Design review of a minibinder against nucleoside 2-deoxyribosyltransferase

The target is nucleoside 2-deoxyribosyltransferase, an enzyme that transfers deoxyribose between nucleobases. The site lies mainly on the helices and loops of its C-terminal region, where hydrophobic side chains sit among polar ones and exposed backbone.

Target sequence: MKIFKIYVCSPYSVFKDDKKKAREVAIKALAEANEYFNGDEKYELFSPVLNNSAYRNLSYPEVMAICLKQLDSCGAIFVPSEKTCDPDITQNSKGILMEMNHALINGYAIYDPGALFGAIEI

Starting binder, 91 residues: SLSERDKNWIRGLLIFVYLVLKNHEGELNDDQKEFMEKVKEITRKAQKEDIEDLAEDFKDLYEEYKGMADENLYISLAVNSLRRIVKINEQ

Folding the sequences together gives this model.
């Protein structure tokens, strides 16, 4: 069975010194992604925020370089909706913009259930 | 041919990247602001016209400005979004 790795992004730098808040939001993002994929075991969900939280001595660009390599290993990105946090926070997260730009550059699959990067307005 | 879902996603992406450029226009130089105005215009056309009828317009805009892609994050996001739109329309 092929495993599809999904990079589940969530806001980080907007919370600055509140790392607990950033981790709480990342857990909510994973829960949303899990619900979106119906808990199907062929999807392996990866949170860069939770996985990389221990890199205390790395600069922001160094951590982002690691994150983008991890996105490369997934080949797919999931953008959490308003179910996880305020869309304005997600849409204005520089880290998420960098991750989205990287996915666009490389043609990776984009899962955007809240339409934050492709708003659906009739 | 494109599904209505794909067309609506393209329309929304264009609105989003224009708003990102507009909200950060103080970080843009004059040539980048000119690009932003072109993005505004093609976004307006995309709301009124069939996305498939704009395929050449998207391609022409991307080809004209693709050289700006690495100037800053907001320009890069807009250029790479146009590239994705061009590719979607080629299928």
């Amino acid at each position: 069975m092929k495993i599809f790795k999904i990079y589940v992004c969530s806001p980080y730098s907007v919370f600055k010194d509140d790392k607990k808040k950033a981790r709480e939001v990342a857990i909510k993002a994973l829960a949303e992604a899990n619900e979106y994929f119906n808990g199907d075991e062929k999807y392996e969900l990866f949170s860069p925020v939770l996985n990389n939280s221990a890199y205390r001595n790395l600069s922001y660009p160094e951590v982002m370089a690691i994150c983008l390599k991890q996105l490369d290993s997934c080949g797919a990105i999931f953008v959490p909706s308003e179910k996880t946090c305020d869309p304005d926070i997600t849409q204005n997260s520089k880290g998420i913009l960098m991750e989205m730009n990287h996915a666009l550059i490389n043609g990776y699959a984009i899962y955007d259930p809240g339409a934050l990067f492709g708003a659906i307005e009739i | 041919s494109l599904s209505e879902r794909d067309k609506n996603w393209i329309r929304g992406l264009l609105i989003f990247v224009y708003l990102v450029l507009k909200n950060h226009e103080g970080e843009l130089n004059d040539d980048q602001k000119e690009f932003m105005e072109k993005v505004k215009e093609i976004t307006r056309k995309a709301q009124k016209e069939d996305i498939e009828d704009l395929a050449e317009d998207f391609k022409d805009l991307y080809e004209e400005y693709k050289g700006m892609a690495d100037e800053n994050l907001y320009i890069s996001l807009a250029v790479n979004s146009l590239r994705r739109i061009v590719k979607i329309n080629e299928q």

The binder meets this site with two helices. On helix 1, Trp9 rests against target Gly118, and Phe16 against target Gln91, Leu97 and Phe117. On helix 4, Leu73, Ser76, Leu77 and Asn80 follow the target helix that carries Asn101, while Arg83 and Arg84 hydrogen-bond to the backbone around its end.

Every outcome here is computed from a predicted structure, and nothing is measured. Each step applies a pair of edits to the running best, initially the starting binder, and is judged against it.

Step 1. L73Y+L77D is computed to be strongly unfavorable and is dropped. Binder Leu73 lies against target Lys94, Leu97 and Met98, and binder Leu77 against target Asn101. The variant has no reliable placement on the target. A bulky ring may crowd the first spot, and a carboxylate would be costly to bury at the second.

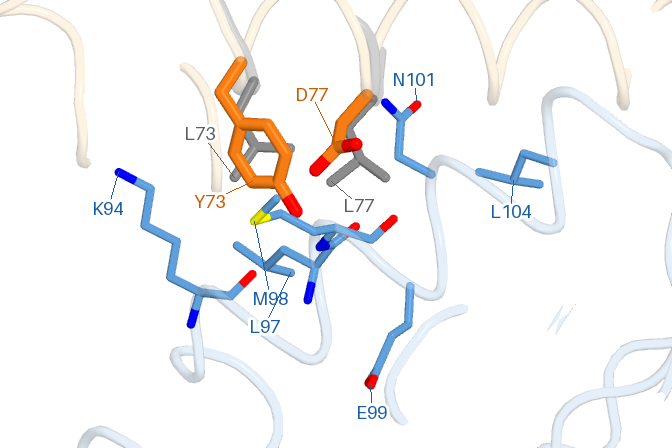
L73Y+L77D is laid onto the earlier pose near target Lys94, Leu97, Met98 and Asn101, with old side chains gray, new ones orange and target residues blue. Throughout, dashed lines are the polar contacts of just the one model drawn; the description keeps to bonds found in a majority of the models.

Step 2. With F16L+S76N, predicted binding is much weaker, and the pair is set aside. The model settles on no clear binding mode. Leucine offers less surface than binder Phe16 to target Leu97 and Phe117, while asparagine may be too long to reproduce the hydrogen bond from binder Ser76 to target Asn101.

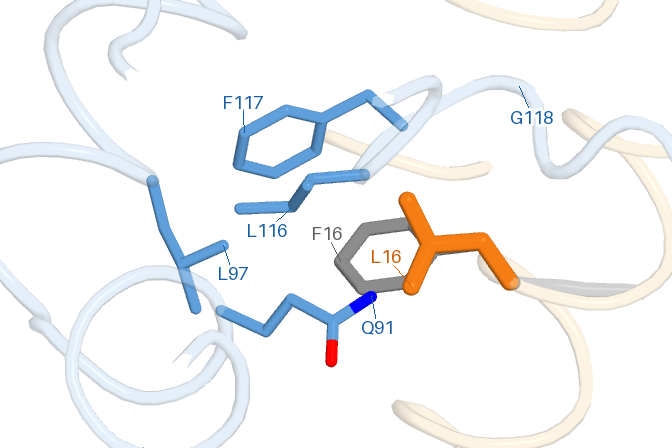
F16L is overlaid on the earlier pose beside target Gln91, Leu97 and Phe117.

Step 3. L13E+L77I underperforms badly in silico and is not kept. Leu13, on binder helix 1, only grazes target Phe117 and Gly118, but glutamate would bring a charge to that nonpolar edge. Isoleucine at 77 stays hydrophobic, though its branching could fit poorly against target Asn101. The variant's placement is too uncertain to confirm either idea.

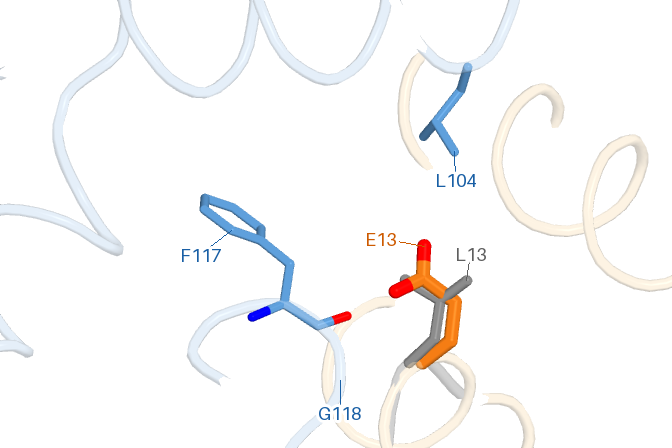
L13E is overlaid on the earlier pose near target Leu104, Phe117 and Gly118.

Step 4. N8F+F16Y is expected to reduce affinity, so the running best stands. Asn8, on binder helix 1, has no lasting contact with the target, which turns suspicion toward position 16. There tyrosine adds a hydroxyl that may lack a partner beside target Leu97 and Phe117, although the modelled complex is not dependable enough to tell.

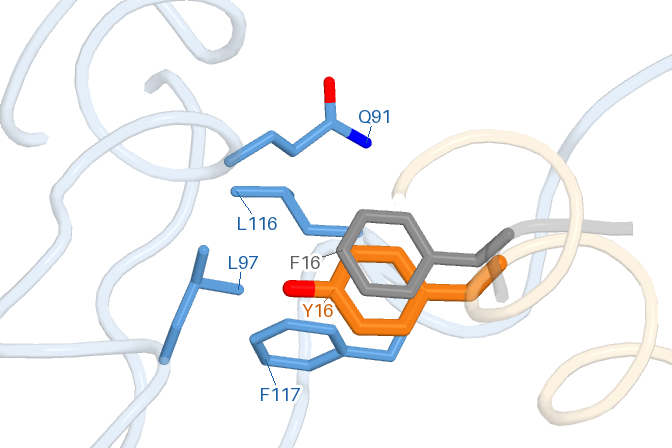
F16Y is shown with target Gln91, Leu97, Leu116 and Phe117.

Step 5. W9K+L77A is far less likely to bind, by the model, and is discarded. Binder Trp9 loses the broad ring that covers target Gly118, and binder Leu77 loses most of the side chain that meets target Asn101. No convincing complex forms, plausibly because both helices give up packing surface at once.

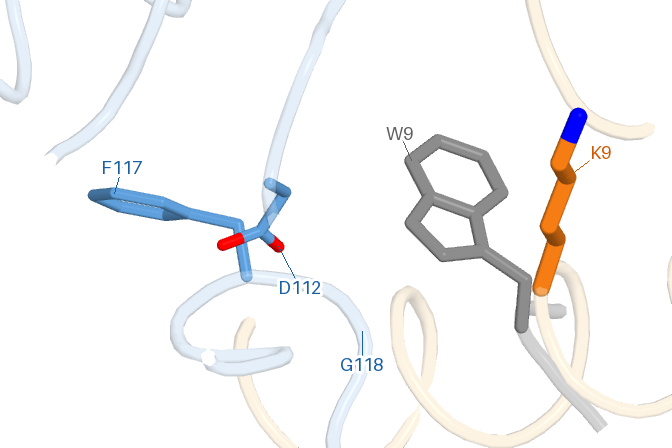
W9K is placed on the earlier pose near target Asp112, Phe117 and Gly118.

Step 6. Predicted binding is much weaker for F16Y+L77N, and neither edit is retained. Both add polarity where the binder packs, at target Leu97 and Phe117 and at target Asn101, and the docking becomes uncertain. The loss exceeds that of step 4, which shares F16Y. That suggests a cost for asparagine at 77, though N8F also differs between the two.

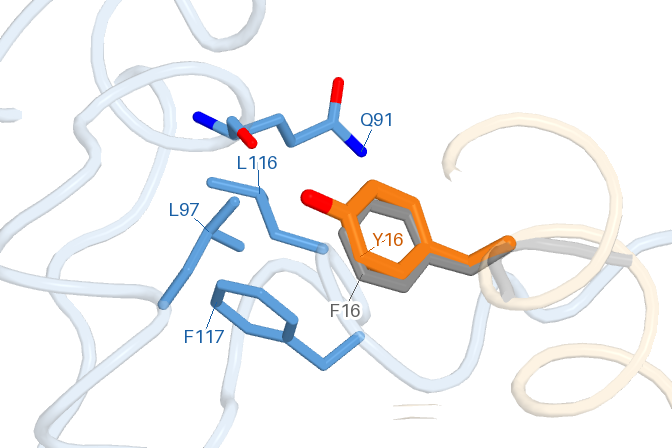
F16Y is placed on the earlier pose among target Gln91, Leu97 and Phe117.

Step 7. S76N+N80E is computed to be highly unfavorable and is left behind. Binder Ser76 and Asn80, one turn apart, both hydrogen-bond to target Asn101, and Asn80 also touches target Ile105. The variant finds no trustworthy pose. Lengthening both side chains may spoil the shared geometry, and glutamate cannot donate a hydrogen bond as asparagine does.

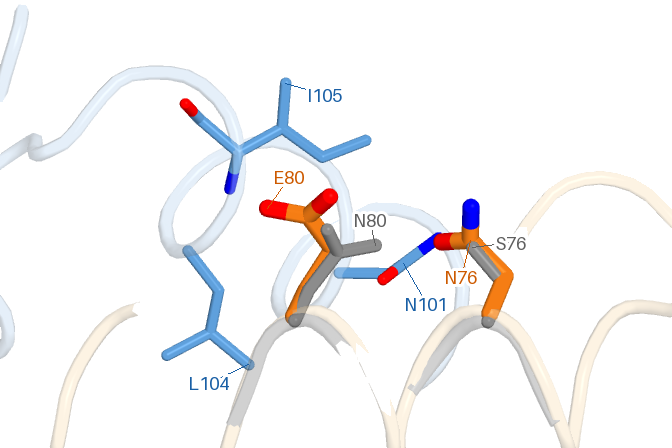
S76N+N80E is overlaid on the earlier pose by target Asn101, Leu104 and Ile105.

Step 8. G12Y+L73H is expected to reduce affinity sharply, leaving the running best unchanged. Gly12, on binder helix 1, skims target Phe117, Gly118 and Ala119, where a tyrosine may not have room. Histidine at 73 offers a polar ring to target Leu97 and Met98 in place of leucine. Either could explain why the model cannot seat the variant.

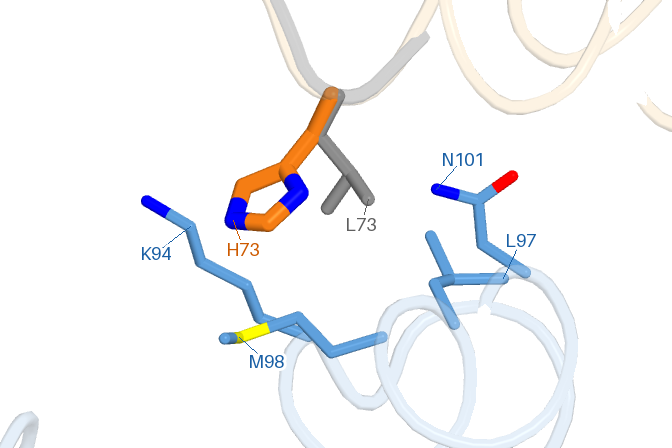
L73H is laid onto the earlier pose next to target Lys94, Leu97 and Met98.

Step 9. Y74W+R84M underperforms in silico and is dropped. On binder helix 4, Tyr74 only brushes target Leu97, whereas Arg84 hydrogen-bonds to the backbone of target Ala103 and Tyr108 and lies along Leu104 and Gly107. Methionine cannot donate those bonds, which is the likelier cost, but there is no reliable pose in which to check either edit.

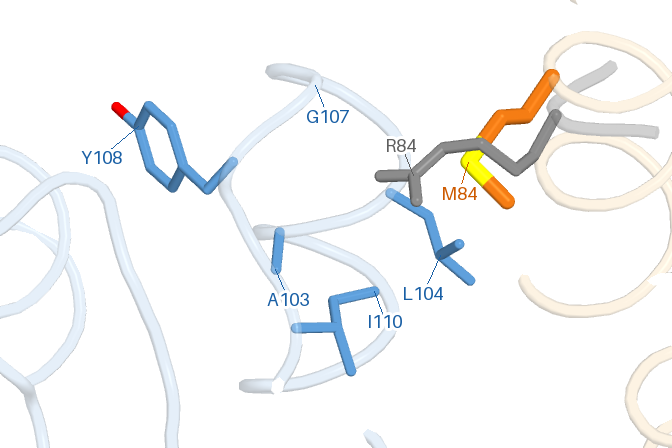
R84M is shown with target Ala103, Leu104, Gly107 and Tyr108.

Step 10. With W9F+I15K, predicted binding is much stronger, and this variant becomes the running best. Binder Phe9 packs against target Ile110, where tryptophan lay on target Gly118. Binder Ile15 had no steady contact, but Lys15 now hydrogen-bonds to the Gly118 backbone. The binder shifts, and more of helix 1 engages: Phe16 reaches target Met100, Tyr18 reaches target Ile122 and Leu19 reaches target Ile120. On helix 4, Asn80 loses its packing against target Ile105. The smaller ring may let helix 1 settle while lysine holds the target's terminal loop, but the gain belongs to the pair, since neither edit is tested alone.

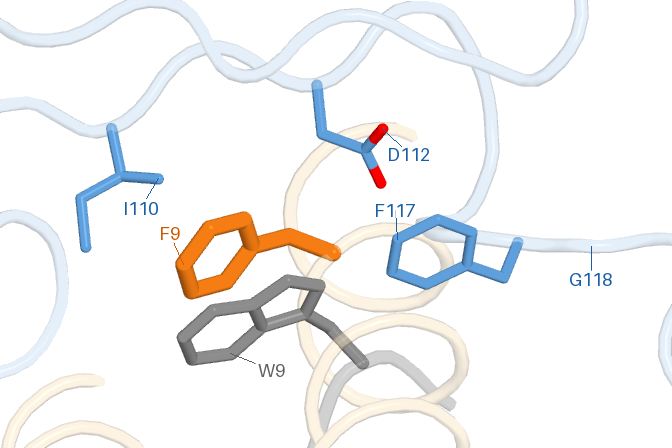
W9F is shown with target Ile110, Asp112, Phe117 and Gly118.

Step 11. F16M+L77D is far less likely to bind, by the model, and is not carried forward. Binder Phe16 now sits among target Gln91, Leu97, Met100, Leu116 and Phe117, and binder Leu77 covers target Met100 and Asn101. The variant's pose is unresolved. Flexible methionine probably fills the pocket less well than a ring, and aspartate would put a charge beside target Met100.

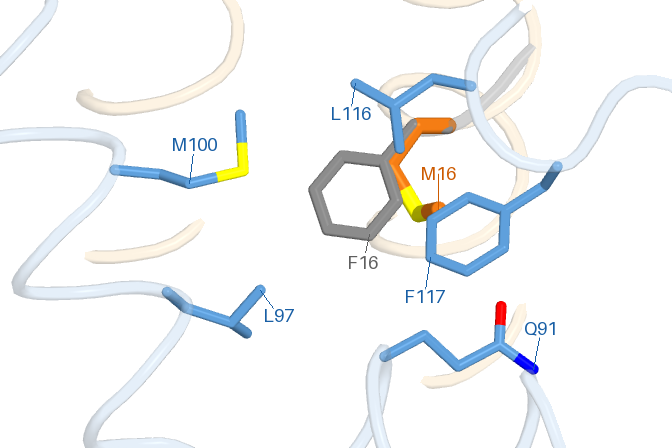
F16M is laid onto the earlier pose among target Leu97, Met100, Leu116 and Phe117.

Step 12. V20I+L73Y underperforms by a wide margin in silico and is set aside. Val20, on binder helix 1, touches target Gln91 and Leu97, and binder Leu73 meets target Lys94, Leu97, Met98 and Asn101. Both edits add bulk around the same target leucine, so crowding may be why no clear pose emerges. Tyrosine at 73 also accompanies the loss in step 1.

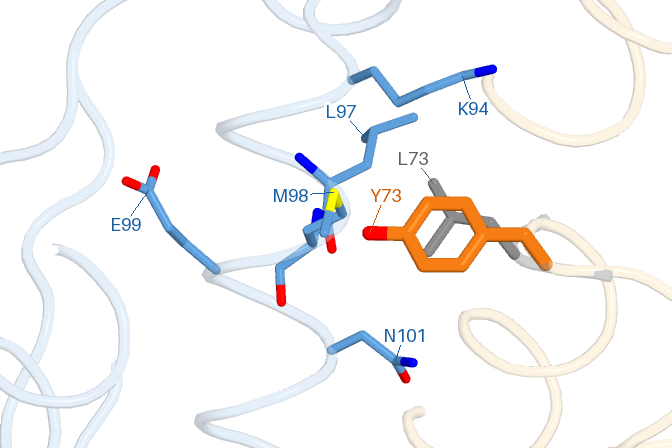
L73Y is overlaid on the earlier pose beside target Lys94, Leu97, Met98 and Asn101.

Step 13. F9K+L19Y is computed to be very unfavorable, and the running best stays. Binder Lys9 gives up the packing on target Ile110 and scarcely reaches target Gly118, while binder Tyr19 leaves target Ile120 for Gln91. In the shifted pose, binder Phe16 loses target Met100, and binder Tyr18 and Thr43 lose target Ile122. Much of the hydrophobic contact gained in step 10 disappears, which likely accounts for the result.

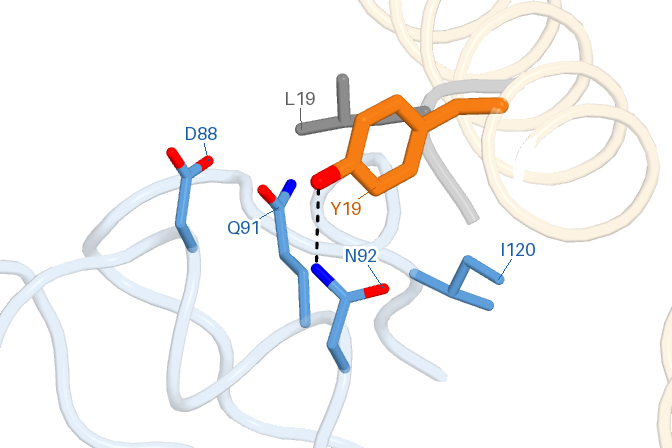
L19Y is shown with target Asp88, Gln91, Asn92 and Ile120.

Step 14. G12P+L19M leaves predicted binding about the same and is not adopted. Binder Gly12 has no steady contact in the running best, and Pro12 only grazes target Leu104. Binder Met19 keeps target Ile120 and adds Phe117. As the pose moves, binder Leu13 gains target Ile105, and binder Phe16 trades target Gln91 for Asn101 and Leu104. Binder Phe9 and Tyr18 lose target Ile110 and Ile122, respectively. Gains and losses appear to cancel, despite proline's tendency to bend a helix.

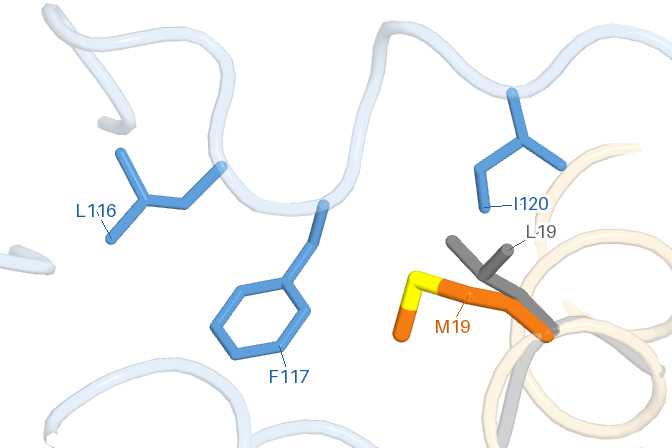
L19M is shown near target Leu116, Phe117 and Ile120, with the old binder laid onto the new pose.

Step 15. V20H+R84F is expected to reduce affinity greatly and is discarded. Binder His20 keeps target Leu97, adds Asn92 and hydrogen-bonds to the Gln91 backbone. Binder Phe84 retains only target Leu104, losing arginine's backbone bonds to Ala103 and Tyr108. The pose shifts, giving binder Leu13 a backbone hydrogen bond with target Phe117 and adding some helix 4 packing. However, binder Phe16, Tyr18 and Leu19 part from target Met100, Ile122 and Ile120, respectively. The new contacts seem unable to replace that packing and the arginine's bonds.

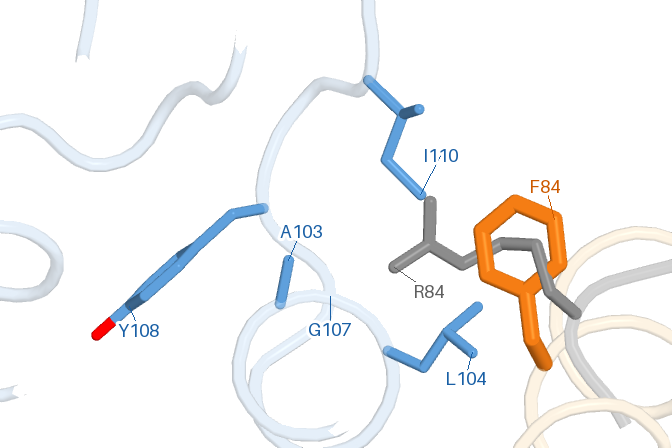
R84F is shown with target Ala103, Leu104, Gly107 and Tyr108.

Step 16. V17T+S81T outperforms the running best in silico and replaces it. Position 17, on binder helix 1, makes no steady target contact as valine or threonine. Position 81, on helix 4, only brushes target Leu104 before and after. Elsewhere, binder Leu13 gains packing against target Pro113. A subtle adjustment of the helices is possible, but the edited residues' own contacts do not explain the gain.

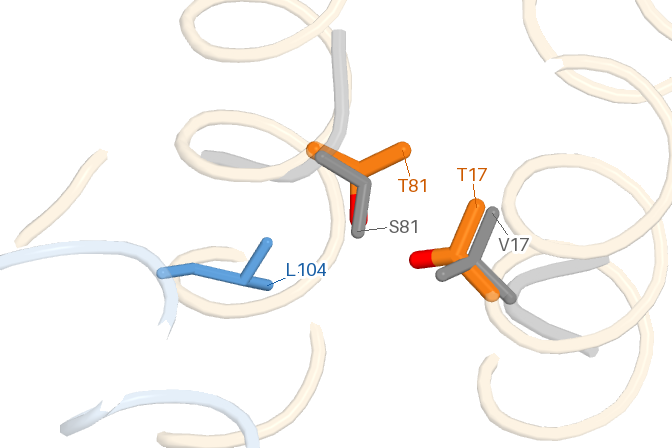
V17T+S81T is shown with target Leu104.

Step 17. For Y74G+S76T, predicted binding is far weaker, and both edits are dropped. Binder Tyr74 now packs against target Leu97, and glycine removes that side chain and tends to loosen a helix. Threonine keeps the hydroxyl that binder Ser76 offers target Asn101, but its methyl group may misalign it. The model gives no dependable pose to separate these effects.

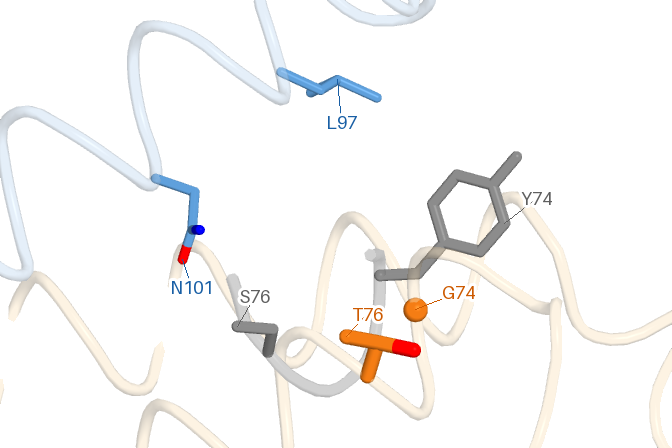
Y74G+S76T is shown with target Leu97 and Asn101.

Step 18. F16V+L73F is much less likely to bind, by the model, and is not kept. Valine is probably too short to span target Gln91, Leu97, Met100 and Phe117 as binder Phe16 does. Phenylalanine may be too large where binder Leu73 meets target Leu97, Met98 and Asn101. Both edits stay nonpolar, yet the binder's placement becomes uncertain, which suggests that shape matters as well.

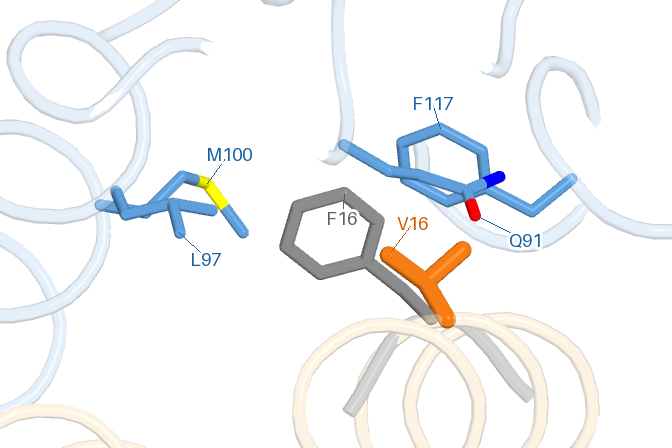
F16V is placed on the earlier pose among target Gln91, Leu97, Met100 and Phe117.

The best design overall comes from step 16 and carries W9F+I15K+V17T+S81T. Its predicted binding is much stronger than that of the starting binder, and its interface is modelled with confidence.

Final sequence: SLSERDKNFIRGLLKFTYLVLKNHEGELNDDQKEFMEKVKEITRKAQKEDIEDLAEDFKDLYEEYKGMADENLYISLAVNTLRRIVKINEQ

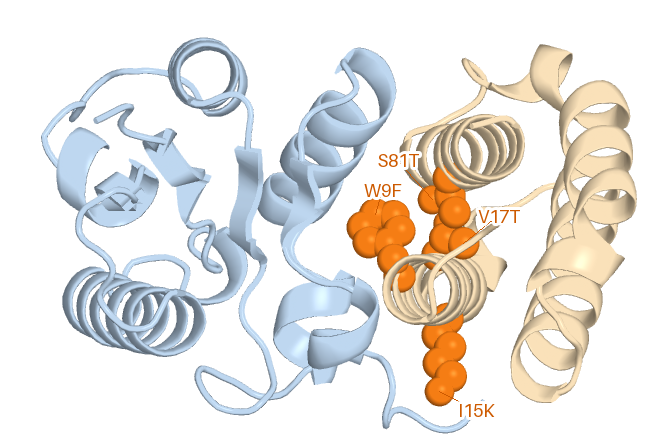
The whole final complex is shown with the target pale blue, the binder pale orange and the side chains of W9F+I15K+V17T+S81T as orange spheres.

Against this target, the predictions favor a helix 1 that covers the hydrophobic patch and holds the terminal loop. Binder Phe16 is central, against target Leu97, Met100 and Phe117, and binder Phe9 and Leu13 extend the packing to target Ile110 and Pro113. Binder Lys15 donates hydrogen bonds to the backbone of target Gly118 and Ile120, while binder Tyr18 and Leu19 cover target Ile120 and Ile122. Methionine at 19 appears tolerable, at least alongside Pro12. At the rim, binder Arg5 pairs with target Asp112 and Tyr36, and binder Asn23 and His24 hydrogen-bond to target Gln91 and Asn92, though no edit tests these positions.

On binder helix 4, the predictions favor leucines at 73 and 77, the short polar Ser76 and Asn80 around target Asn101, and Arg84 to reach the target backbone. Threonines at binder positions 17 and 81 help as a pair, for unclear reasons. The binder changes to avoid are rings at 73, replacements for Phe16 or Leu77, larger side chains at 76, lysine at 9 and loss of the arginine at 84. Every edit comes with a partner, so these cautions rest on recurring patterns in the predictions rather than on isolated effects.